Q: The target is an OsmC family peroxiredoxin from Cytophagales: MKQHKAKAQWNGSLKEGNGEFETGRGNVKTGYSFASRFGDDTKATSPEELIGAAHAGCFSMFLSALVDKQNLKADYIKTNADVTLGETDGAPTILKIALTTEAKIPNMQDSDFQKLVKDAKTGCPVSKALASVPEITVSATLTE

The starting nanobody, numbered sequentially like the target, is: EVQLVESGGGLVQAGGSLRLSCVASGISSDLPFMAWYRQPPGNERDWVATILGGSTRYADSVKGRFTVSRDNAKNTLYLQMNSLEPEDTATYYCWDVILKIWGQGTLVTVSS

A: All structures and binding outcomes here are computed, not measured.

Q: What does Ser55Gly + Val97Ile + Lys100Met do to the nanobody?

A: The starting design has no reliable placement on the target, so these CDR2 and CDR3 residues have no assignable contacts. The mutant ranks worse. It is also unplaced, leaving the loss unexplained.

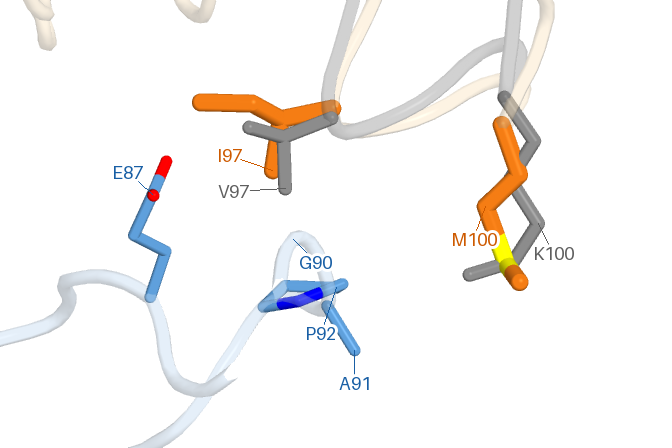
Val97Ile + Lys100Met near target Glu87 and Pro92, with old side chains gray, new ones orange and target residues blue. These views use one predicted model apiece and draw its polar contacts as dashes; the text counts only contacts that most of the models share.

Q: And Ile98Leu + Leu99Asp, in CDR3?

A: From the same unplaced start, predicted binding is stronger, and this becomes the parent sequence. Leu98 rests against target Phe34 and Phe38, while Asp99 forms a salt bridge with target Lys15. Pairing hydrophobic contact with complementary charge probably anchors the loop.

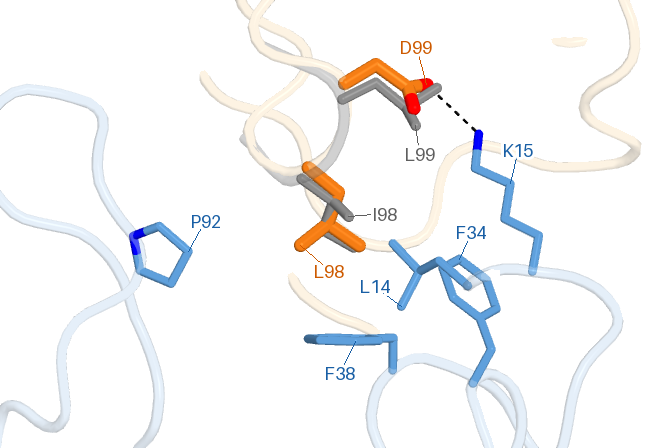
Ile98Leu + Leu99Asp beside target Lys15, Phe34 and Phe38.

Q: How about Leu52Trp + Asp99Ala?

A: Leu52, in CDR2, contacts target Phe38 and Leu85, and Asp99 holds the salt bridge. The predicted loss is large, with no dependable pose. Alanine cannot pair with lysine, and tryptophan may be too bulky.

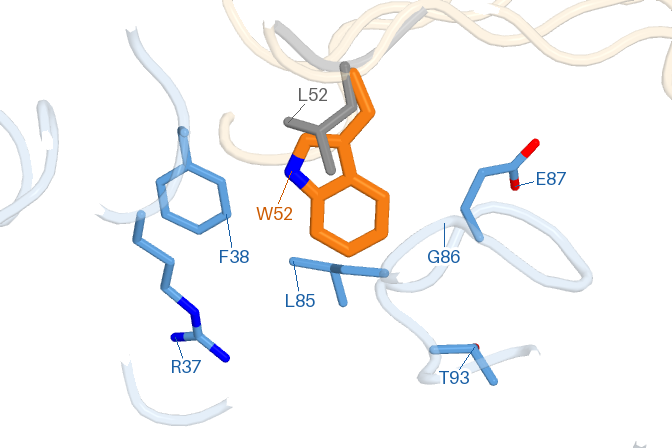
Leu52Trp overlaid on the parent's pose, near target Phe38 and Leu85.

Q: What happens with Pro32Ala + Asp99Leu?

A: Pro32, in CDR1, lies against target Phe34 and Phe38, while Asp99 pairs with target Lys15. This mutant ranks far worse and cannot be placed reliably. Reduced nonpolar contact, the missing charge or both could be responsible.

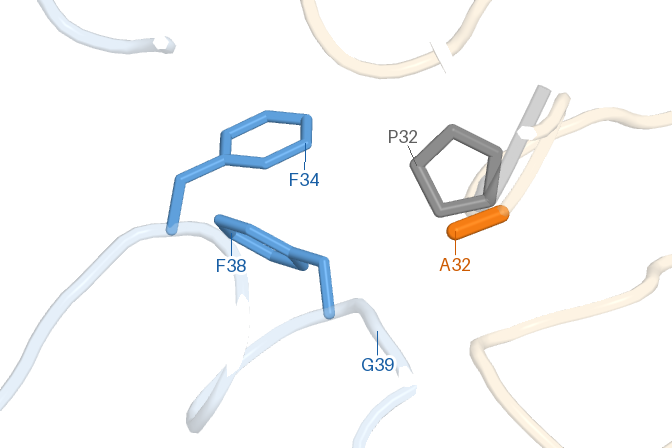
Pro32Ala overlaid on the parent's pose, near target Phe34 and Phe38.

Q: And Phe33Ile + Trp95Glu?

A: Phe33, in CDR1, spans target Phe38, Gly86, Glu87 and Pro92. Trp95, in CDR3, touches target Gly90 and hydrogen-bonds to its backbone. Predicted affinity is much lower, and the pose becomes uncertain. Losing both aromatic side chains probably removes too much packing surface.

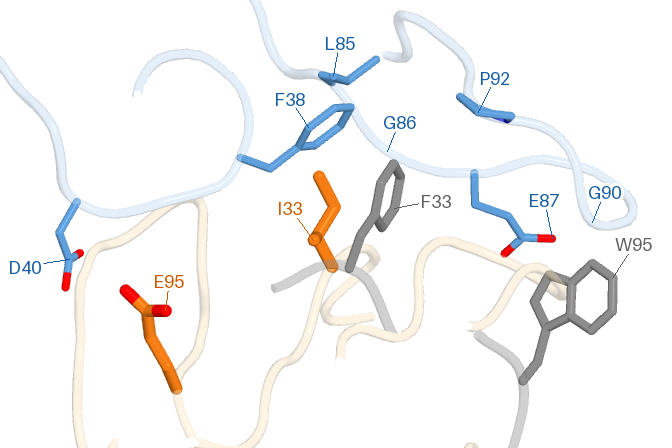
Phe33Ile + Trp95Glu with target Phe38, Glu87, Gly90 and Pro92.

Q: What about Phe33Ile + Gly53Ser?

A: Beside Phe33's broad contacts, Gly53 in CDR2 only grazes target Phe38. The mutant ranks far worse, with no clear placement. Phe33Ile is common to both losses, which implicates it without isolating it.

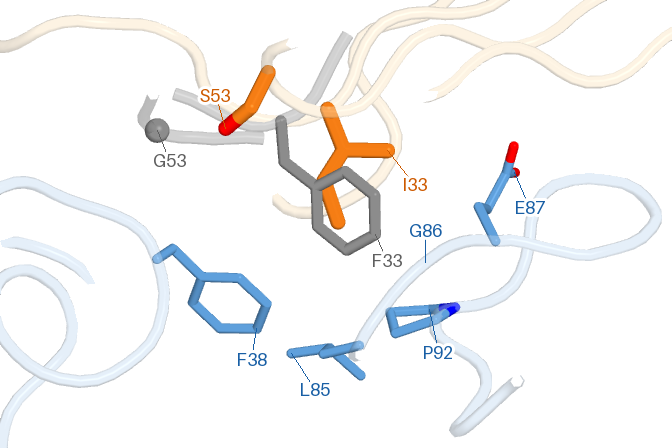
Phe33Ile + Gly53Ser with target Phe38, Glu87 and Pro92.

Q: How does Ser28Gln + Pro32Val + Thr50Trp fare?

A: Ser28, in CDR1, has no lasting contact, Pro32 meets both target phenylalanines, and Thr50, in CDR2, hydrogen-bonds to target Glu87. The result is a predicted gain, and all three carry forward. Gln28 brushes target Lys15, Val32 keeps both phenylalanines, and Trp50 covers target Gly86, Glu87 and Leu95. Binder Val97 gains target Ala91, while binder Arg57 loses its packing against target Leu95. A broad ring across the target's strands may outweigh the lost hydrogen bond.

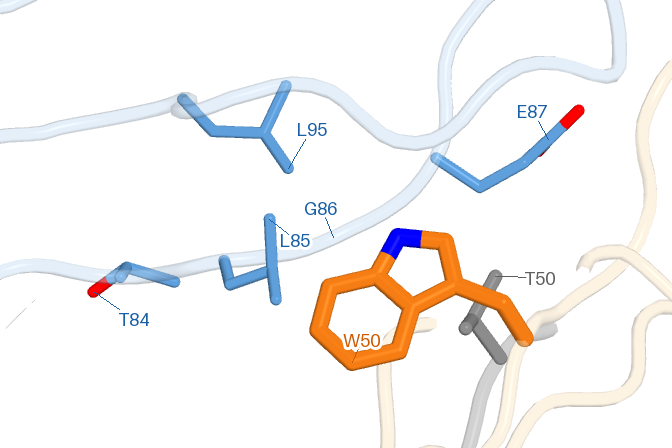
Thr50Trp beside target Gly86, Glu87 and Leu95.

Q: And Asp30Arg + Gly53Asn + Gly54Ser?

A: Asp30, in CDR1, skims target Lys15, Gly53 skims target Phe38, and Gly54 has no consistent partner. Predicted affinity is higher, making this the parent sequence. Arg30 touches target Phe34 and hydrogen-bonds to the target's Lys15 backbone. Asn53 hydrogen-bonds to the target's Gly39 backbone and Asp40, while Ser54 stays unengaged. The added polar bonds to target loops plausibly explain the gain.

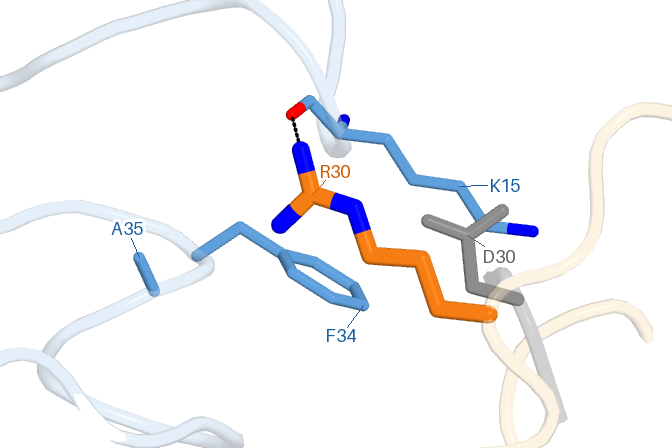
Asp30Arg near target Lys15 and Phe34.

Q: What does Trp50Ile + Leu52Lys + Arg57Lys do?

A: In CDR2, Trp50 covers the target's strands, Leu52 contacts target Phe38 and Leu85, and Arg57 lightly touches target Leu95. Predicted binding is far weaker, without a trustworthy pose. Likely causes are the lost ring and a charge placed against hydrophobic residues.

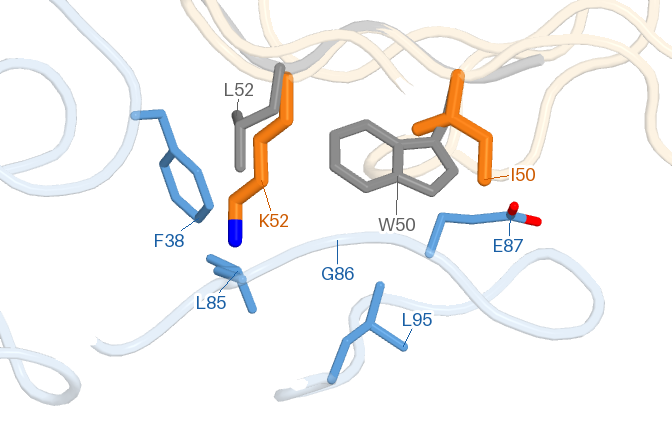
Trp50Ile + Leu52Lys overlaid on the parent's pose, near target Phe38, Leu85 and Leu95.

Q: And Leu31Val + Lys100Arg?

A: Neither Leu31 in CDR1 nor Lys100 in CDR3 steadily contacts the target. The mutant ranks better and becomes the parent sequence. Val31 remains unengaged, and Arg100 just reaches target Gly90 and Ala91. Such faint contacts do not explain the gain.

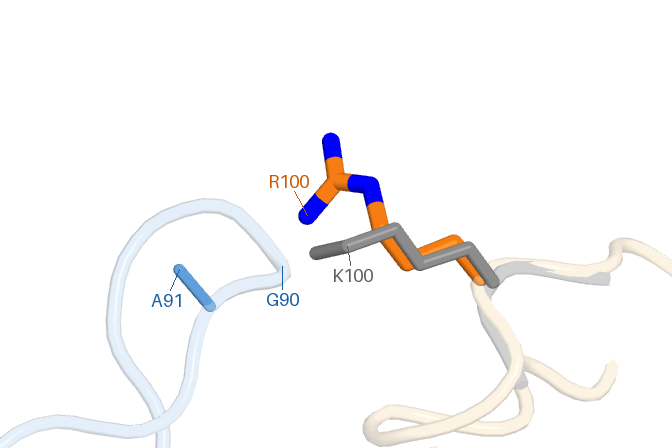
Lys100Arg beside target Gly90 and Ala91.

Q: How about Phe33Leu + Asn53Asp + Val97Ile?

A: Phe33 bridges target Phe38 and the strands, Asn53 bonds to target Gly39 and Asp40, and Val97 nestles against target Glu87, Ala91 and Pro92. This is computed to be strongly unfavorable, leaving no reliable pose. Asp53 may repel target Asp40, and the other mutations may disturb close packing.

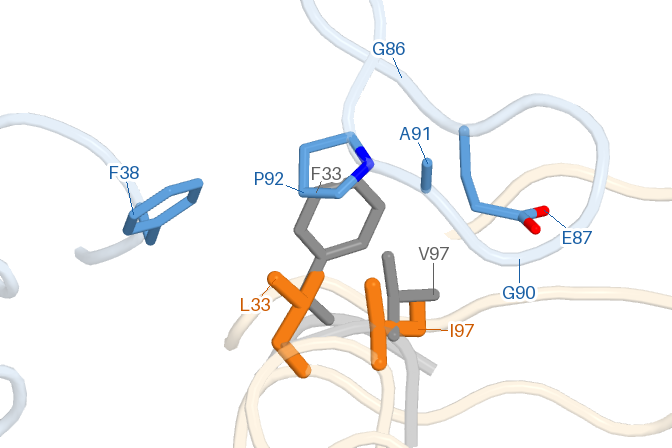
Phe33Leu + Val97Ile with target Phe38, Glu87, Ala91 and Pro92.

Q: What happens with Val32Tyr + Trp95His?

A: Val32 contacts target Phe34 and Phe38, and Trp95 bonds to target Gly90. The mutant ranks far worse. His95 preserves that bond, but Tyr32 leaves the phenylalanines for target Gly39, and binder Trp47 loses its hydrogen bond to target Glu87. Tyrosine may be too large for the valine's site.

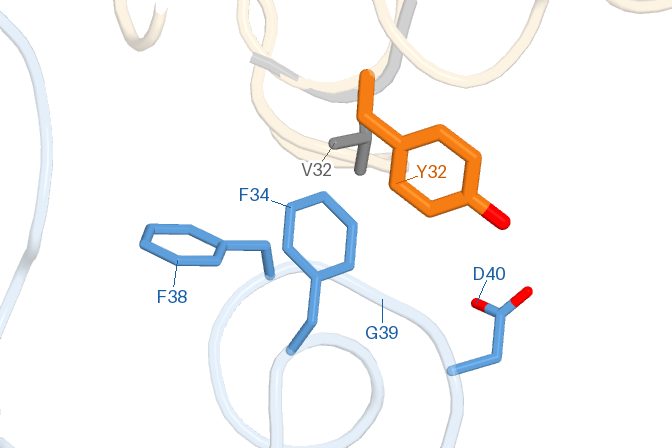
Val32Tyr near target Phe34, Phe38 and Gly39.

Q: And Leu52Ile + Asp99Trp?

A: Leu52 touches target Phe38 and Leu85, and Asp99 pairs with target Lys15. A large predicted loss follows. Ile52 retains only target Leu85, Trp99 finds no stable partner, and binder Gln28 loses a backbone hydrogen bond to target Lys15. Every mutant removing Asp99 fares badly, suggesting the salt bridge matters, although each carries another mutation.

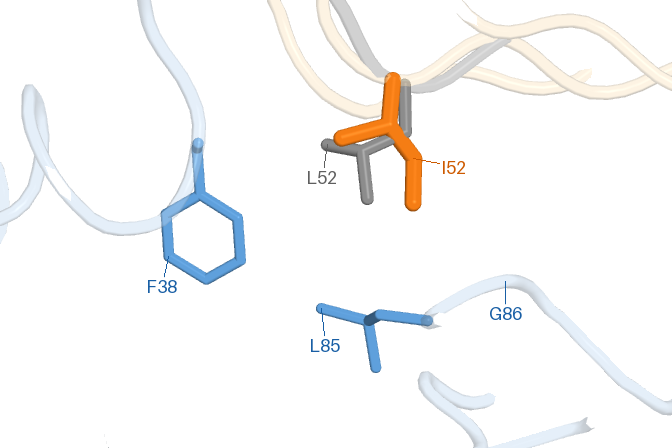
Leu52Ile with target Phe38, Leu85 and Gly86.

Q: What about Gln28Phe + Asn53Arg?

A: Gln28 hydrogen-bonds to target Ser13 and Lys15, and Asn53 to target Gly39 and Asp40. Predicted affinity is lower. The backbone bonds survive, Phe28 meets target Glu16, Arg53 meets target Phe38, and binder Arg57 regains target Leu95. This added packing apparently cannot replace the bonds to target Ser13 and Asp40.

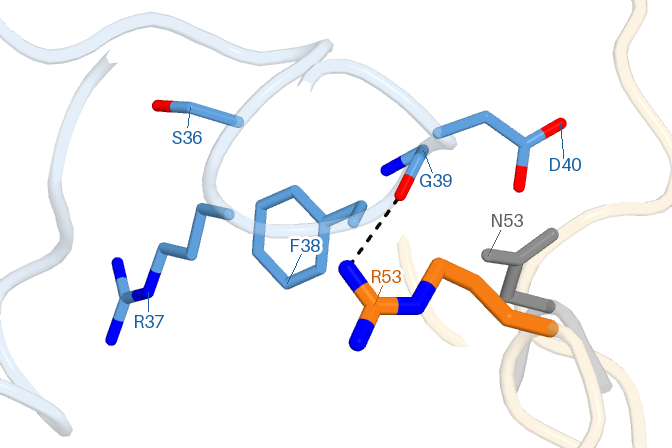
Asn53Arg beside target Phe38, Gly39 and Asp40.

Q: How does Val32Leu + Leu52Ile + Trp95Phe fare?

A: Val32 touches both target phenylalanines, Leu52 touches target Phe38 and Leu85, and Trp95 bonds to target Gly90. Predicted binding is much weaker. Ile52 keeps both partners, but Leu32 loses target Phe38, and binder Val97 loses target Ala91. Phe95 still touches target Gly90 but has no ring NH to donate. Both shape and hydrogen bonding probably suffer.

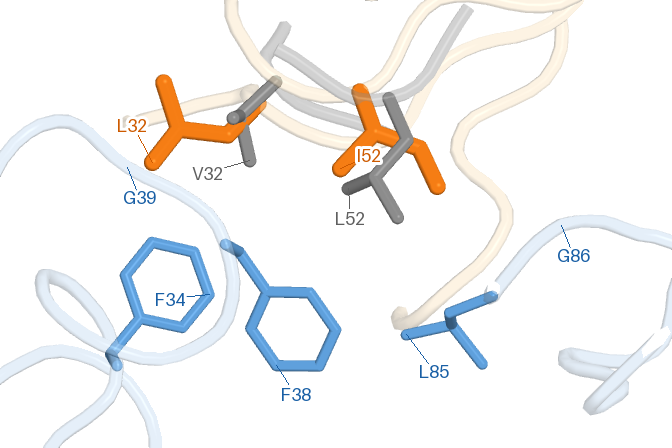
Val32Leu + Leu52Ile near target Phe34, Phe38 and Leu85.

Q: And Leu52Ile + Arg100Lys?

A: Leu52 sits against target Phe38 and Leu85, while Arg100 grazes target Gly90 and Ala91. The mutant ranks worse. Ile52 keeps both partners and adds target Gly86, whereas Lys100 makes no lasting contact. Leucine's shape or arginine's reach may matter, but the contacts do not settle it.

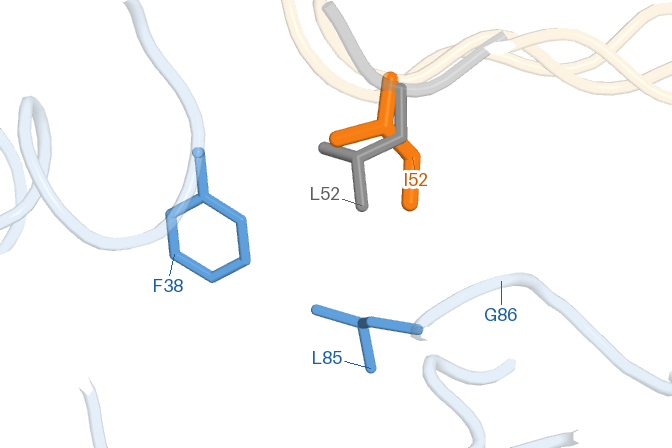
Leu52Ile beside target Phe38, Leu85 and Gly86.

Q: Which design ranks best overall?

A: The one carrying Ser28Gln + Asp30Arg + Leu31Val + Pro32Val + Thr50Trp + Gly53Asn + Gly54Ser + Ile98Leu + Leu99Asp + Lys100Arg. It ranks far better than the start, with moderate confidence in its predicted interface.

Its sequence is: EVQLVESGGGLVQAGGSLRLSCVASGIQSRVVFMAWYRQPPGNERDWVAWILNSSTRYADSVKGRFTVSRDNAKNTLYLQMNSLEPEDTATYYCWDVLDRIWGQGTLVTVSS

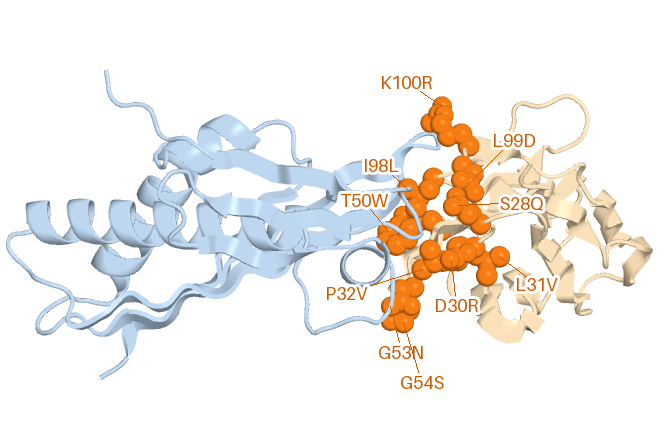
The whole complex, with the target pale blue, the binder pale orange and side chains that differ from the start as orange spheres.

Q: What does this target want from a binder?

A: The predictions favor covering target Phe34 and Phe38 with closely fitting hydrophobic side chains: binder Val32, Phe33, Leu52 and Leu98. Along the target's strands and their connecting loop, they favor broad rings at binder Trp50 and Trp95 and a compact Val97, with framework Tyr37 and Trp47 hydrogen-bonding to target Glu87.

Around that core, they favor polar partners: Asp99 and Arg30 for target Lys15, Gln28 for target Ser13, and Asn53 for target Gly39 and Asp40.

In the binder, they disfavor enlarging Val32, removing the charge at 99, placing an acid at 53, or replacing Phe33, Trp50, Leu52 or Trp95. Because the mutations come in groups, each single-position preference remains an inference.